The target is a TatD family hydrolase from Enterococcus: MKYLDTHCHVDLAKNRKNFIKNINEQQIYTIAVSNLPSLFEKNKVIIPESKYLKHALGYHPELVGQFPNQLNKFEIQLTKARYIGEIGIDGSNRYKASLSRQIEIFENILWLCDEMPNKVLTIHSRKSENLITDMIMKYPNSKKILHWFSGDIKQLEKLLDLGCYFSINKSMLSSSSTLSVVQKVPLERILLESDFPFAFSNESTYLSEYLLDVTKTIASKLHVNLDDFVKQLMVNQRKLLEV

The starting design is a 94-residue minibinder: MTVKRKFRRTLRQLAREADDDDDDDDDDESDEEIEDFKRAFRFLLGILRVLDNDDDDDDDDDEDEKIFVRLVSKSKDALDKLFEFVVLAIEADN

In silico complex, binder last:
């Protein structure tokens, strides 16, 4: 079985060359998110792509306040990137001073990607779930993954109606509030993520072992047969990646 | 000198300057706040590794994380300064 890690900060690894080697040896399809268009450019130089490892073009909302003017770089690189992430909006107290610019940037990204429906977006939300839901509604044509979603059931239902997927890490299965939301996601909309190095940081543990553990835990917590869930997960991954 | 090593020096200098002992007990921080600070450290240090293009074997990272979490728990200004360091490093690399 070939797993897809939909959200991995490969560039932030301590032993990056060994981490990359392990991804390729374990044959884990990996979306390697980036934090800025200029860092995406750097990552393409220092981290070779492979059959399994693909770079995502990102513009992390936590950096928008200091780097408000990289949309031109983003747009130039967009033709070179099928995967888009990490993008989104962070409305927490630390980052809300740039909220207006975050909204402008995220909407421009959604609009640009709506013209190119083969794009796959992995989206950050924190204290911003209503805004993100309303914005996604306006731009329906790309594939969208809600990374580490912690919004309410009403928001979940709206995003499901818009065709969105939800990427699940181990931390979401340990918290009673996020678990209750995960239990409401239809199996056909579930994807996996590591969110390395944040939700999973142990570089001595293989990513394949982590993803298997998440898969088993989802099946257990949702009370579904493991083999049936693995089959559904493989279907979800294929449908996400169809052009 | 790598930008990661300069960052570590700045971190340790700020930690020494914050030796004012009238701060609240570190145990007052919630588990969620502590995890947010650890996440911030990993984010900042990881970006510096990208800029250095360095495959890091430095075993001081765990100790520096502890120093970072203690420092930024006491001082929002210190967190802002360390974040600014990384911002300036990104700008200089561009």
């Amino acid at each position: 079985m070939k797993y897809l890690d939909t959200h991995c900060h490969v560039d932030l690894a301590k032993n990056r060359k060994n981490f990359i080697k392990n991804i390729n040896e374990q044959q884990i399809y990996t979306i390697a998110v980036s934090n800025l268009p200029s860092l995406f450019e750097k990552n393409k130089v220092i981290i070779p792509e492979s059959k399994y490892l693909k770079h995502a073009l990102g513009y992390h909302p936590e950096l928008v306040g200091q780097f408000p003017n990289q949309l031109n770089k983003f747009e130039i690189q967009l033709t070179k990137a099928r995967y888009i992430g990490e993008i989104g909006i962070d409305g927490s107290n630390r980052y809300k001073a740039s909220l207006s610019r975050q909204i402008e940037i995220f909407e421009n990204i959604l609009w640009l990607c709506d013209e190119m429906p083969n794009k796959v977006l992995t989206i950050h939300s924190r204290k911003s779930e209503n805004l993100i839901t309303d914005m996604i509604m306006k731009y329906p044509n790309s594939k969208k993954i809600l990374h580490w979603f912690s919004g309410d059931i009403k928001q979940l239902e709206k995003l499901l109606d818009l065709g969105c997927y939800f990427s699940i890490n181990k931390s979401m299965l340990s918290s009673s509030s996020t678990l209750s939301v995960v239990q409401k996601v239809p199996l056909e909309r579930i994807l996996l993520e590591s969110d390395f190095p944040f939700a999973f940081s142990n570089e001595s543990t293989y990513l394949s072992e982590y993803l298997l553990d998440v898969t088993k835990t989802i099946a257990s917590k949702l009370h579904v047969n493991l083999d049936d869930f693995v089959k559904q997960l493989m279907v979800n991954q294929r449908k996400l990646l169809e052009v | 000198m790598t930008v990661k090593r300069k960052f570590r020096r700045t971190l340790r200098q700020l930690a020494r300057e914050a030796d004012d002992d009238d701060d609240d007990d570190d145990d007052d921080e919630s588990d969620e706040e502590i995890e947010d600070f650890k996440r911030a450290f990993r984010f900042l240090l990881g970006i510096l590794r990208v800029l250095d293009n360095d495959d890091d074997d430095d075993d001081d990272d765990d100790e520096d994380e502890k120093i970072f979490v203690r420092l930024v728990s006491k001082s929002k200004d210190a967190l802002d300064k360390l974040f600014e360091f990384v911002v300036l490093a990104i700008e200089a690399d561009n």

The site on the target has a hydrophobic patch (Leu63, Phe67, Phe198), polar residues such as Asn35, His60 and Glu62, and many basic side chains, including Lys14, Arg16, Lys42, Arg94 and Arg126. The binder meets it with helix 2, the acidic loop that follows, and helix 4.

All structures here are models, so every effect on binding is a prediction, not a measurement. Each variant is compared with the reference, the best design so far. Replaced residues are always the binder's, and the partners they touch are the target's.

## Position 61

Q: Asp61, in helix 3, only grazes the target's Lys14. What does Asp61→Glu do?

A: It is predicted to be neutral. The longer side chain packs against Lys14, apparently to little effect, and the starting design remains the reference.

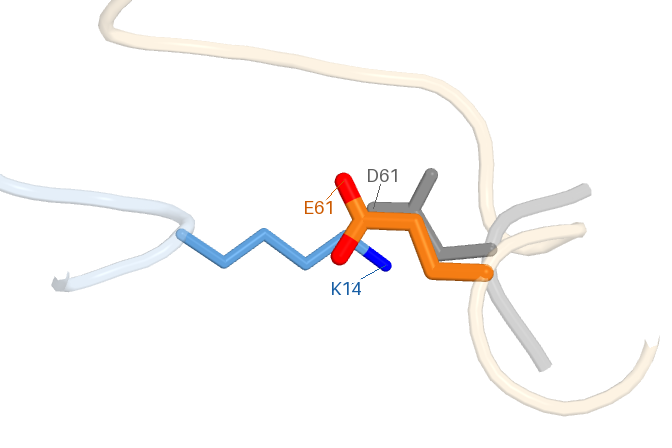
Asp61→Glu beside Lys14, with the old side chain gray, the new one orange and target residues blue. Each close-up shows one of several predicted models, with close polar atoms joined by dashes; only those that persist from model to model count as bonds in the text.

## Position 36

Q: Asp36, in helix 2, forms a salt bridge with the target's Arg126. How does Asp36→Trp fare?

A: Computed binding hardly moves, and the reference stays. Tryptophan gives up the bridge and packs on the target's Arg94, which loses the binder's Leu79 and Asp80. The trade seems roughly even.

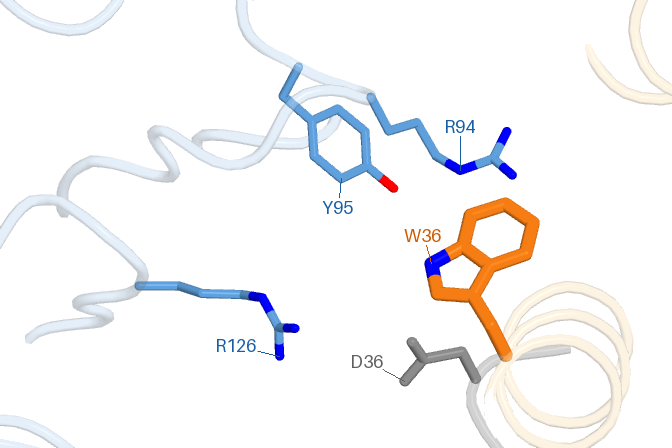
Asp36→Trp with the target's Arg94, Tyr95 and Arg126.

## Positions 36, 43, 50 and 55

Q: In helix 2, Asp36 pairs with Arg126, Phe43 packs on Asn35, Leu63 and Phe198, and Val50 on Asp11 and Lys42. Loop residue Asp55 lies against Asn15 and Lys17 and hydrogen-bonds to the Arg16 backbone. What follows from Asp36→Glu/Phe43→Ala/Val50→Leu/Asp55→Met?

A: Computed binding goes down sharply, so the variant is dropped. Glu36 keeps the bridge and Leu50 packs on Leu39 and Lys42, but Ala43 reaches only Phe198 and Met55 finds no lasting partner. Lost bulk at 43 and lost hydrogen bonding at 55 are plausible causes, though neither is isolated.

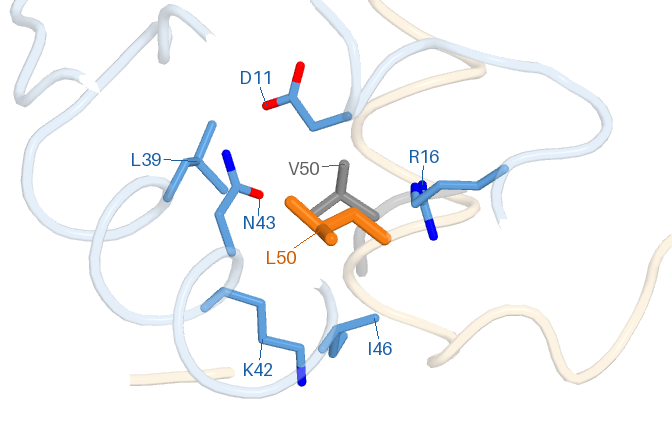
Val50→Leu among the target's Asp11, Leu39, Lys42 and Ile46.

## Positions 42, 43, 56 and 93

Q: Arg42, in helix 2, hydrogen-bonds to the Pro197 backbone and, like Phe43, packs on Phe198. Asp56 makes a backbone hydrogen bond with Lys14, and Asp93, in helix 4, pairs with Lys42. What about Arg42→Tyr/Phe43→Ser/Asp56→Leu/Asp93→Trp?

A: This is a far poorer predicted binder and is discarded. Tyr42 and Trp93 keep only packing, while Ser43 and Leu56 scarcely reach the target. Losing polar links along with the phenyl ring probably outweighs the added bulk elsewhere.

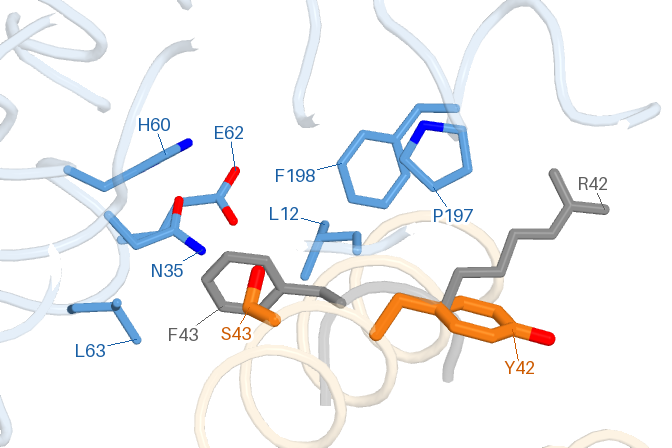
Phe43→Ser and Arg42→Tyr near the target's Asn35, Leu63, Pro197 and Phe198.

## Positions 51, 80, 91 and 94

Q: Leu51, in helix 2, brushes Leu39 and Lys42. In helix 4, Asp80 pairs with the target's Arg94 and Glu91 packs on Phe67, while the terminal Asn94 skims Ser38 and Gln70. How does Leu51→Phe/Asp80→Tyr/Glu91→Asn/Asn94→Thr compare?

A: The predicted effect is strongly negative, and the reference stands. Phe51 packs on Leu39, but the other new residues hold no steady contact. Helix 4 may be loosening, although the Asp80 and Glu91 contacts also vanish with Asp36→Trp at no apparent cost.

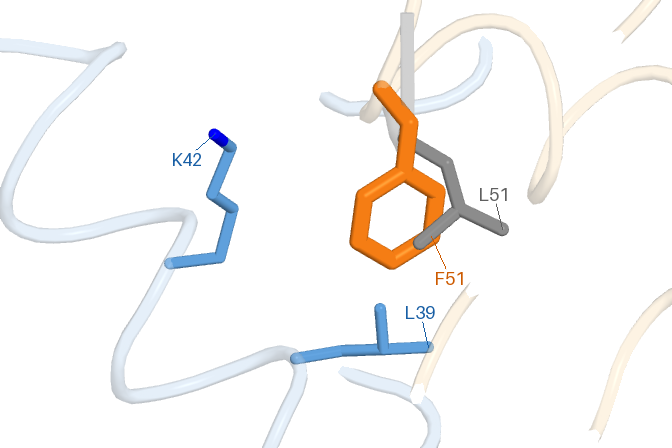
Leu51→Phe beside the target's Leu39 and Lys42.

## Position 87

Q: Val87, in helix 4, packs on the target's Gln66 and Phe67. What comes of Val87→Tyr?

A: It is predicted to be tolerated, without displacing the reference. Tyrosine packs on Phe67 but leaves Gln66, suggesting room for a ring but no reward for one.

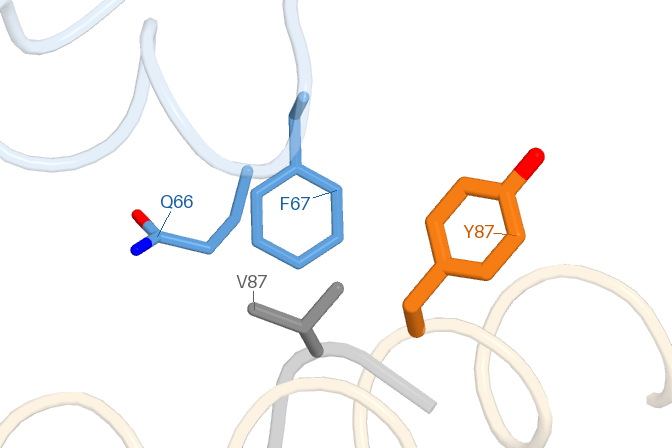
Val87→Tyr with the target's Gln66 and Phe67.

## Positions 39, 42, 49 and 55

Q: Arg39 and Arg42 pack on Phe198, and Arg49, also in helix 2, on Lys14. Arg42, Arg49 and Asp55 hydrogen-bond to the target's backbone. What happens with Arg39→Lys/Arg42→Met/Arg49→Pro/Asp55→Asn?

A: The set is predicted to be severely damaging and is not kept. The model cannot place the binder reliably, so no new contacts can be read. Proline lacks the amide hydrogen a helix needs and may distort helix 2, but any of these replacements could contribute.

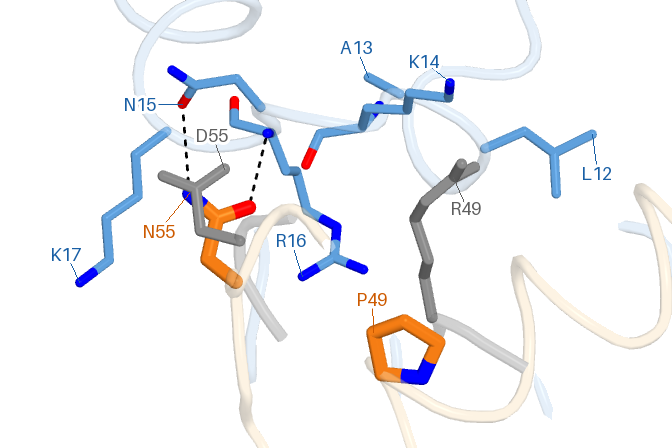
Asp55→Asn and Arg49→Pro along the target's Leu12 to Lys17.

## Position 53

Q: Asn53, in the loop, hydrogen-bonds to the target's Arg16 and packs on Ile46. What does Asn53→Gly change?

A: Predicted binding stays about level, and the reference is retained. Glycine hardly touches Arg16, but the binder's Asp55 now packs on it and bonds to the Lys17 backbone, perhaps compensating.

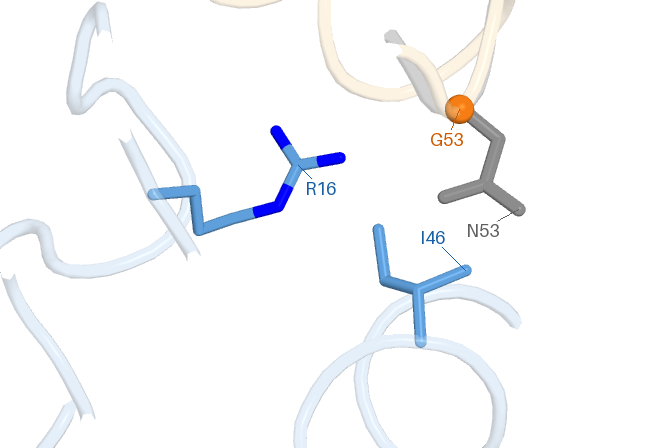
Asn53→Gly near the target's Arg16 and Ile46.

## Position 43

Q: Phe43 rests on the target's Asn35, Leu63 and Phe198. What is the effect of Phe43→Arg?

A: It is predicted to be beneficial, and this variant becomes the reference. Arginine still packs on those residues, while hydrogen-bonding to Asn35 and His60 and forming a salt bridge with Glu62. Its long stem likely serves the hydrophobic part of the pocket and its charged tip the polar part.

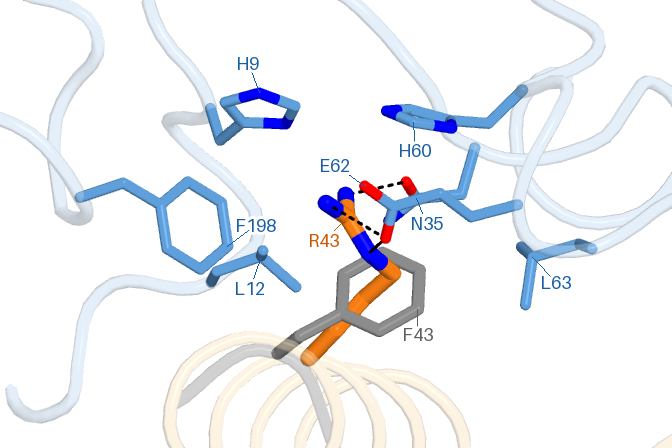
Phe43→Arg among the target's Asn35, His60, Glu62, Leu63 and Phe198.

## Position 94

Q: The binder's Asn94 now lies just within reach of the target's Ser38 and Lys73. How does Asn94→Asp do?

A: The prediction is neutral, so Asn94 stays. Aspartate touches the same residues just as faintly and may be too short to pair with the lysine.

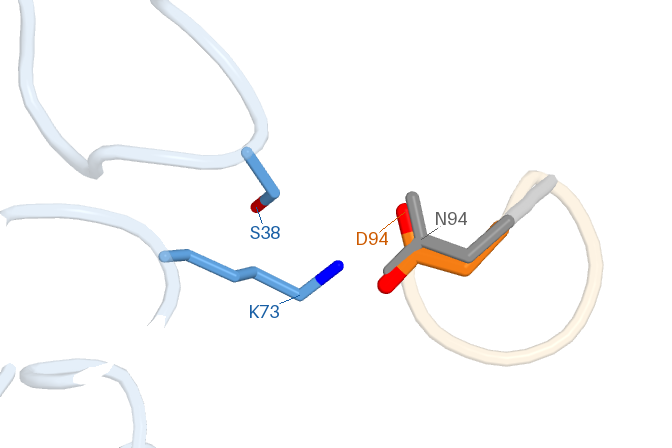
Asn94→Asp near the target's Ser38 and Lys73.

## Position 37

Q: Phe37, in helix 2, packs on the target's Arg94 in this reference. What about Phe37→Leu?

A: Computed binding is essentially unchanged, and so is the reference. Leucine makes the same contact, so an aromatic ring appears unnecessary.

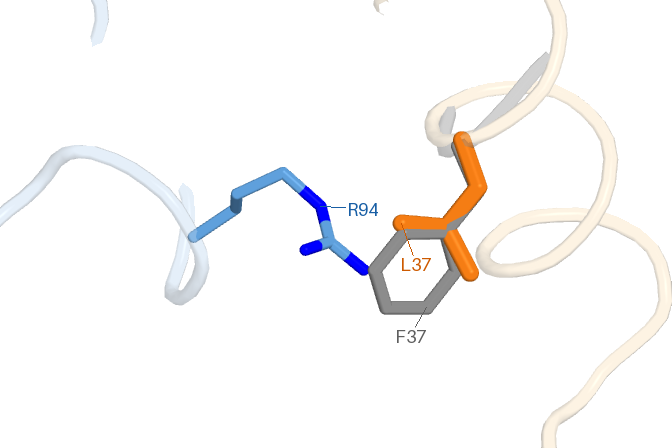
Phe37→Leu against the target's Arg94.

## Positions 47, 50, 79 and 93

Q: Ile47, in helix 2, packs on the target's Leu39, Val50 on Asp11 and Lys42, and Leu79, in helix 4, on Arg94. Asp93 pairs with Lys42. What results from Ile47→Thr/Val50→Ala/Leu79→Ile/Asp93→Ala?

A: The combination is predicted to be highly deleterious and is set aside. The binder shifts: Thr47 bonds to Asn35, Ala50 meets Leu39 and the Lys42 backbone, and Ile79 and Ala93 lose touch. The binder's Arg43 also loses its bond to Asn35. Smaller side chains may no longer hold helix 2 in register.

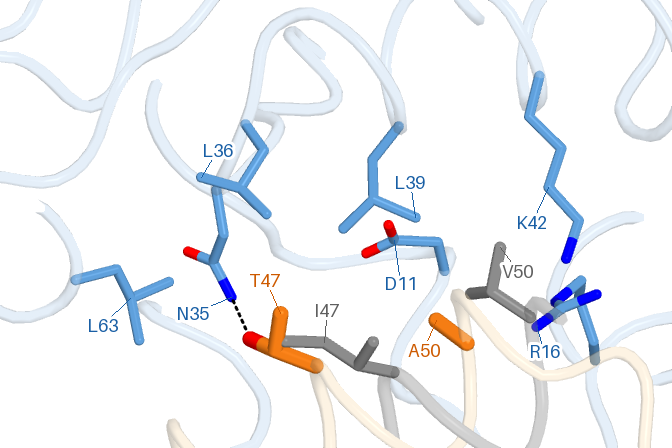
Ile47→Thr and Val50→Ala with the target's Asn35, Leu36, Leu39 and Lys42.

## Position 80

Q: Asp80 has had no stable target partner since Phe43→Arg. What does Asp80→Glu bring?

A: No appreciable change is predicted, and the reference holds. Glutamate finds no partner either, so the extra length seems to go unused.

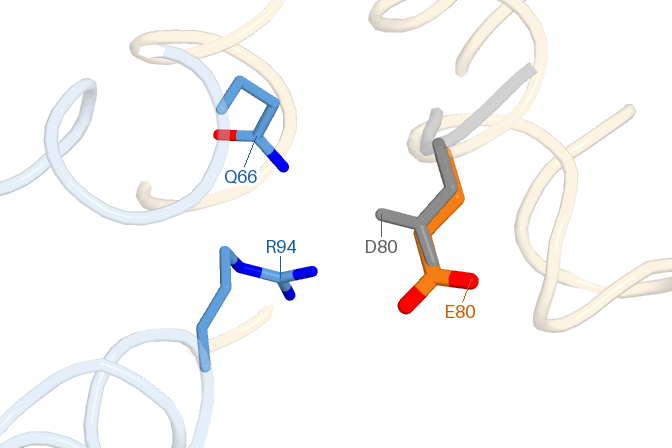
Asp80→Glu near the target's Gln66 and Arg94.

## Position 79

Q: Leu79 packs on the target's Arg94. How does Leu79→Met compare?

A: It is predicted to be tolerated, with no gain, so leucine stays. Methionine packs there too, as might be expected of a similarly sized hydrophobic residue.

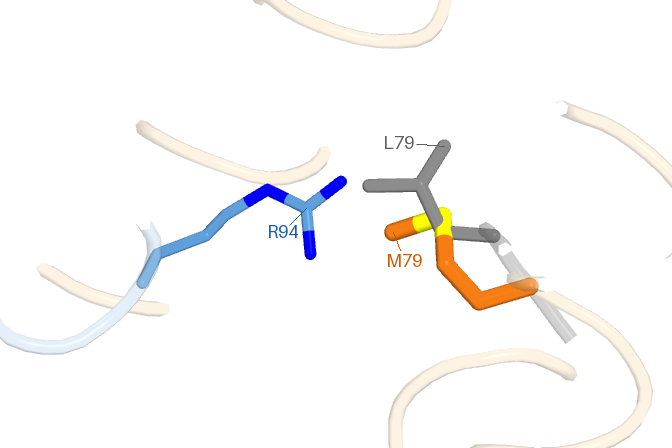
Leu79→Met beside the target's Arg94.

## Positions 49, 51, 55 and 56

Q: Arg49 hydrogen-bonds to the backbone of Leu12 and Ala13, and Asp55 to that of Arg16 and Lys17. Leu51 brushes Leu39 and Lys42, and Asp56 brushes Lys14. What follows from Arg49→Val/Leu51→Met/Asp55→Gln/Asp56→Tyr?

A: Computed binding goes down, and the variant is dropped. Val49 and Met51 make only glancing contact, and Gln55 nothing steady. Tyr56 bonds to the Leu12 backbone and packs along Leu12 to Lys14, which apparently does not make up for the lost grip.

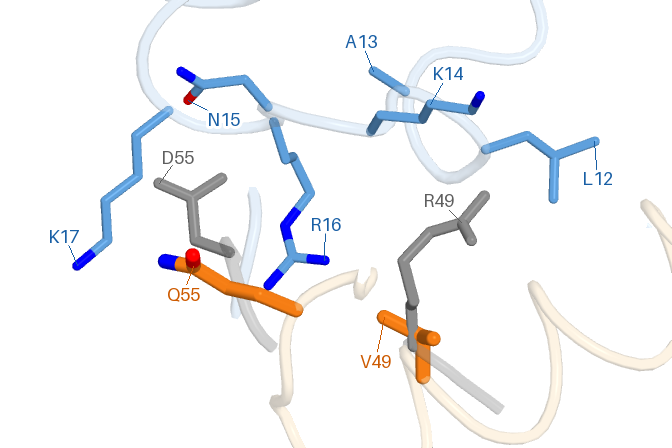
Asp55→Gln and Arg49→Val along the target's Leu12 to Lys17.

## Positions 43, 56, 57 and 94

Q: Arg43 bonds to Asn35, His60 and Glu62. In the loop, Asp56 grazes Lys14 and Asp57 has no steady partner, while Asn94 skims Ser38 and Lys73. What happens with Arg43→Phe/Asp56→Glu/Asp57→Tyr/Asn94→Glu?

A: This is a better predicted binder and becomes the reference. Phe43 packs on Leu12, Asn35, His60, Glu62, Leu63 and Phe198. Glu56 holds no contact, Tyr57 packs on Lys14, and Glu94 forms the salt bridge with Lys73 that aspartate did not. Since arginine outdid phenylalanine when changed alone, the gain plausibly comes from the other replacements, though none is isolated.

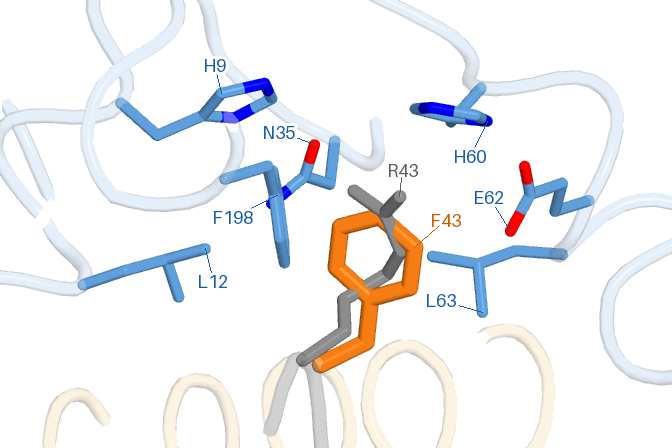
Arg43→Phe among the target's Leu12, Asn35, His60, Glu62, Leu63 and Phe198.

## Positions 39, 79, 83 and 93

Q: Arg39 now pairs with Glu62 and packs on Phe198, close to the like-charged Arg126. Leu79 grazes Arg94, Phe83 in helix 4 packs on Gln66, and Asp93 pairs with Lys42. How does Arg39→Val/Leu79→Phe/Phe83→His/Asp93→Ser fare?

A: The set is predicted to be neutral and is not adopted. Val39 keeps Phe198, Phe79 and His83 pack on Gln66, and Ser93 hydrogen-bonds to Lys42. Relief of charge repulsion and new contacts may offset the lost salt bridges.

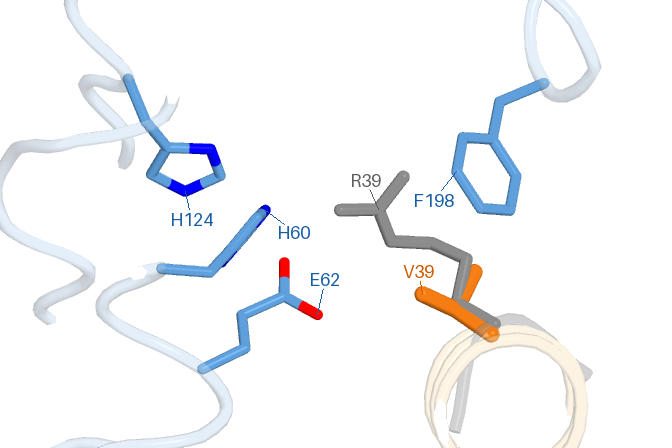
Arg39→Val near the target's His60, Glu62, His124 and Phe198.

## What the predictions favor

The best design overall is: MTVKRKFRRTLRQLAREADDDDDDDDDDESDEEIEDFKRAFRFLLGILRVLDNDDEYDDDDDEDEKIFVRLVSKSKDALDKLFEFVVLAIEADE

With Phe43 restored, it differs from the start only by Asp56→Glu/Asp57→Tyr/Asn94→Glu, yet it is a far better predicted binder.

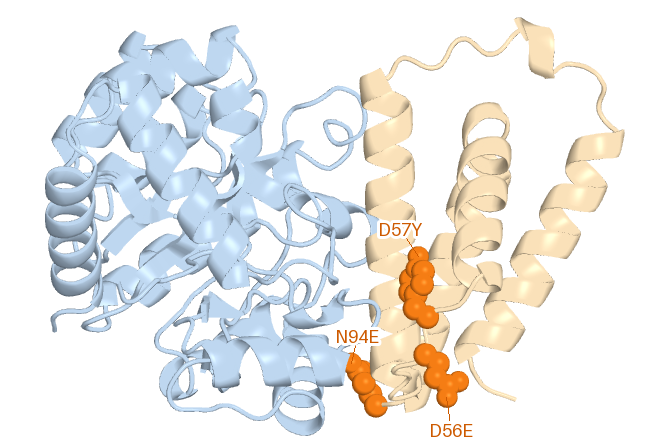
The final complex, with the target pale blue, the binder pale orange and side chains that differ from the start as orange spheres.

The predictions favor a large side chain at binder position 43, either phenylalanine for packing or arginine for packing plus polar bonds, in the pocket around the target's Asn35, His60, Leu63 and Phe198. They favor keeping Arg42, Arg49 and Asp55, which hydrogen-bond to the backbone of the target's Leu12 to Lys17, and hydrophobic Ile47 and Val50 against its Leu39 and Lys42. The best model also has Tyr57 on the target's Lys14, Glu94 reaching Lys73, and Asp93 on Lys42, where serine may also serve.

Binder positions 36, 37, 53, 61, 79, 80 and 87 each accept the single replacement tried with little predicted effect. The changes to avoid, on evidence from combined replacements only, are a small residue at 43, shrinking 47 and 50, proline in helix 2, and giving up the backbone hydrogen bonds made by Arg49 and Asp55.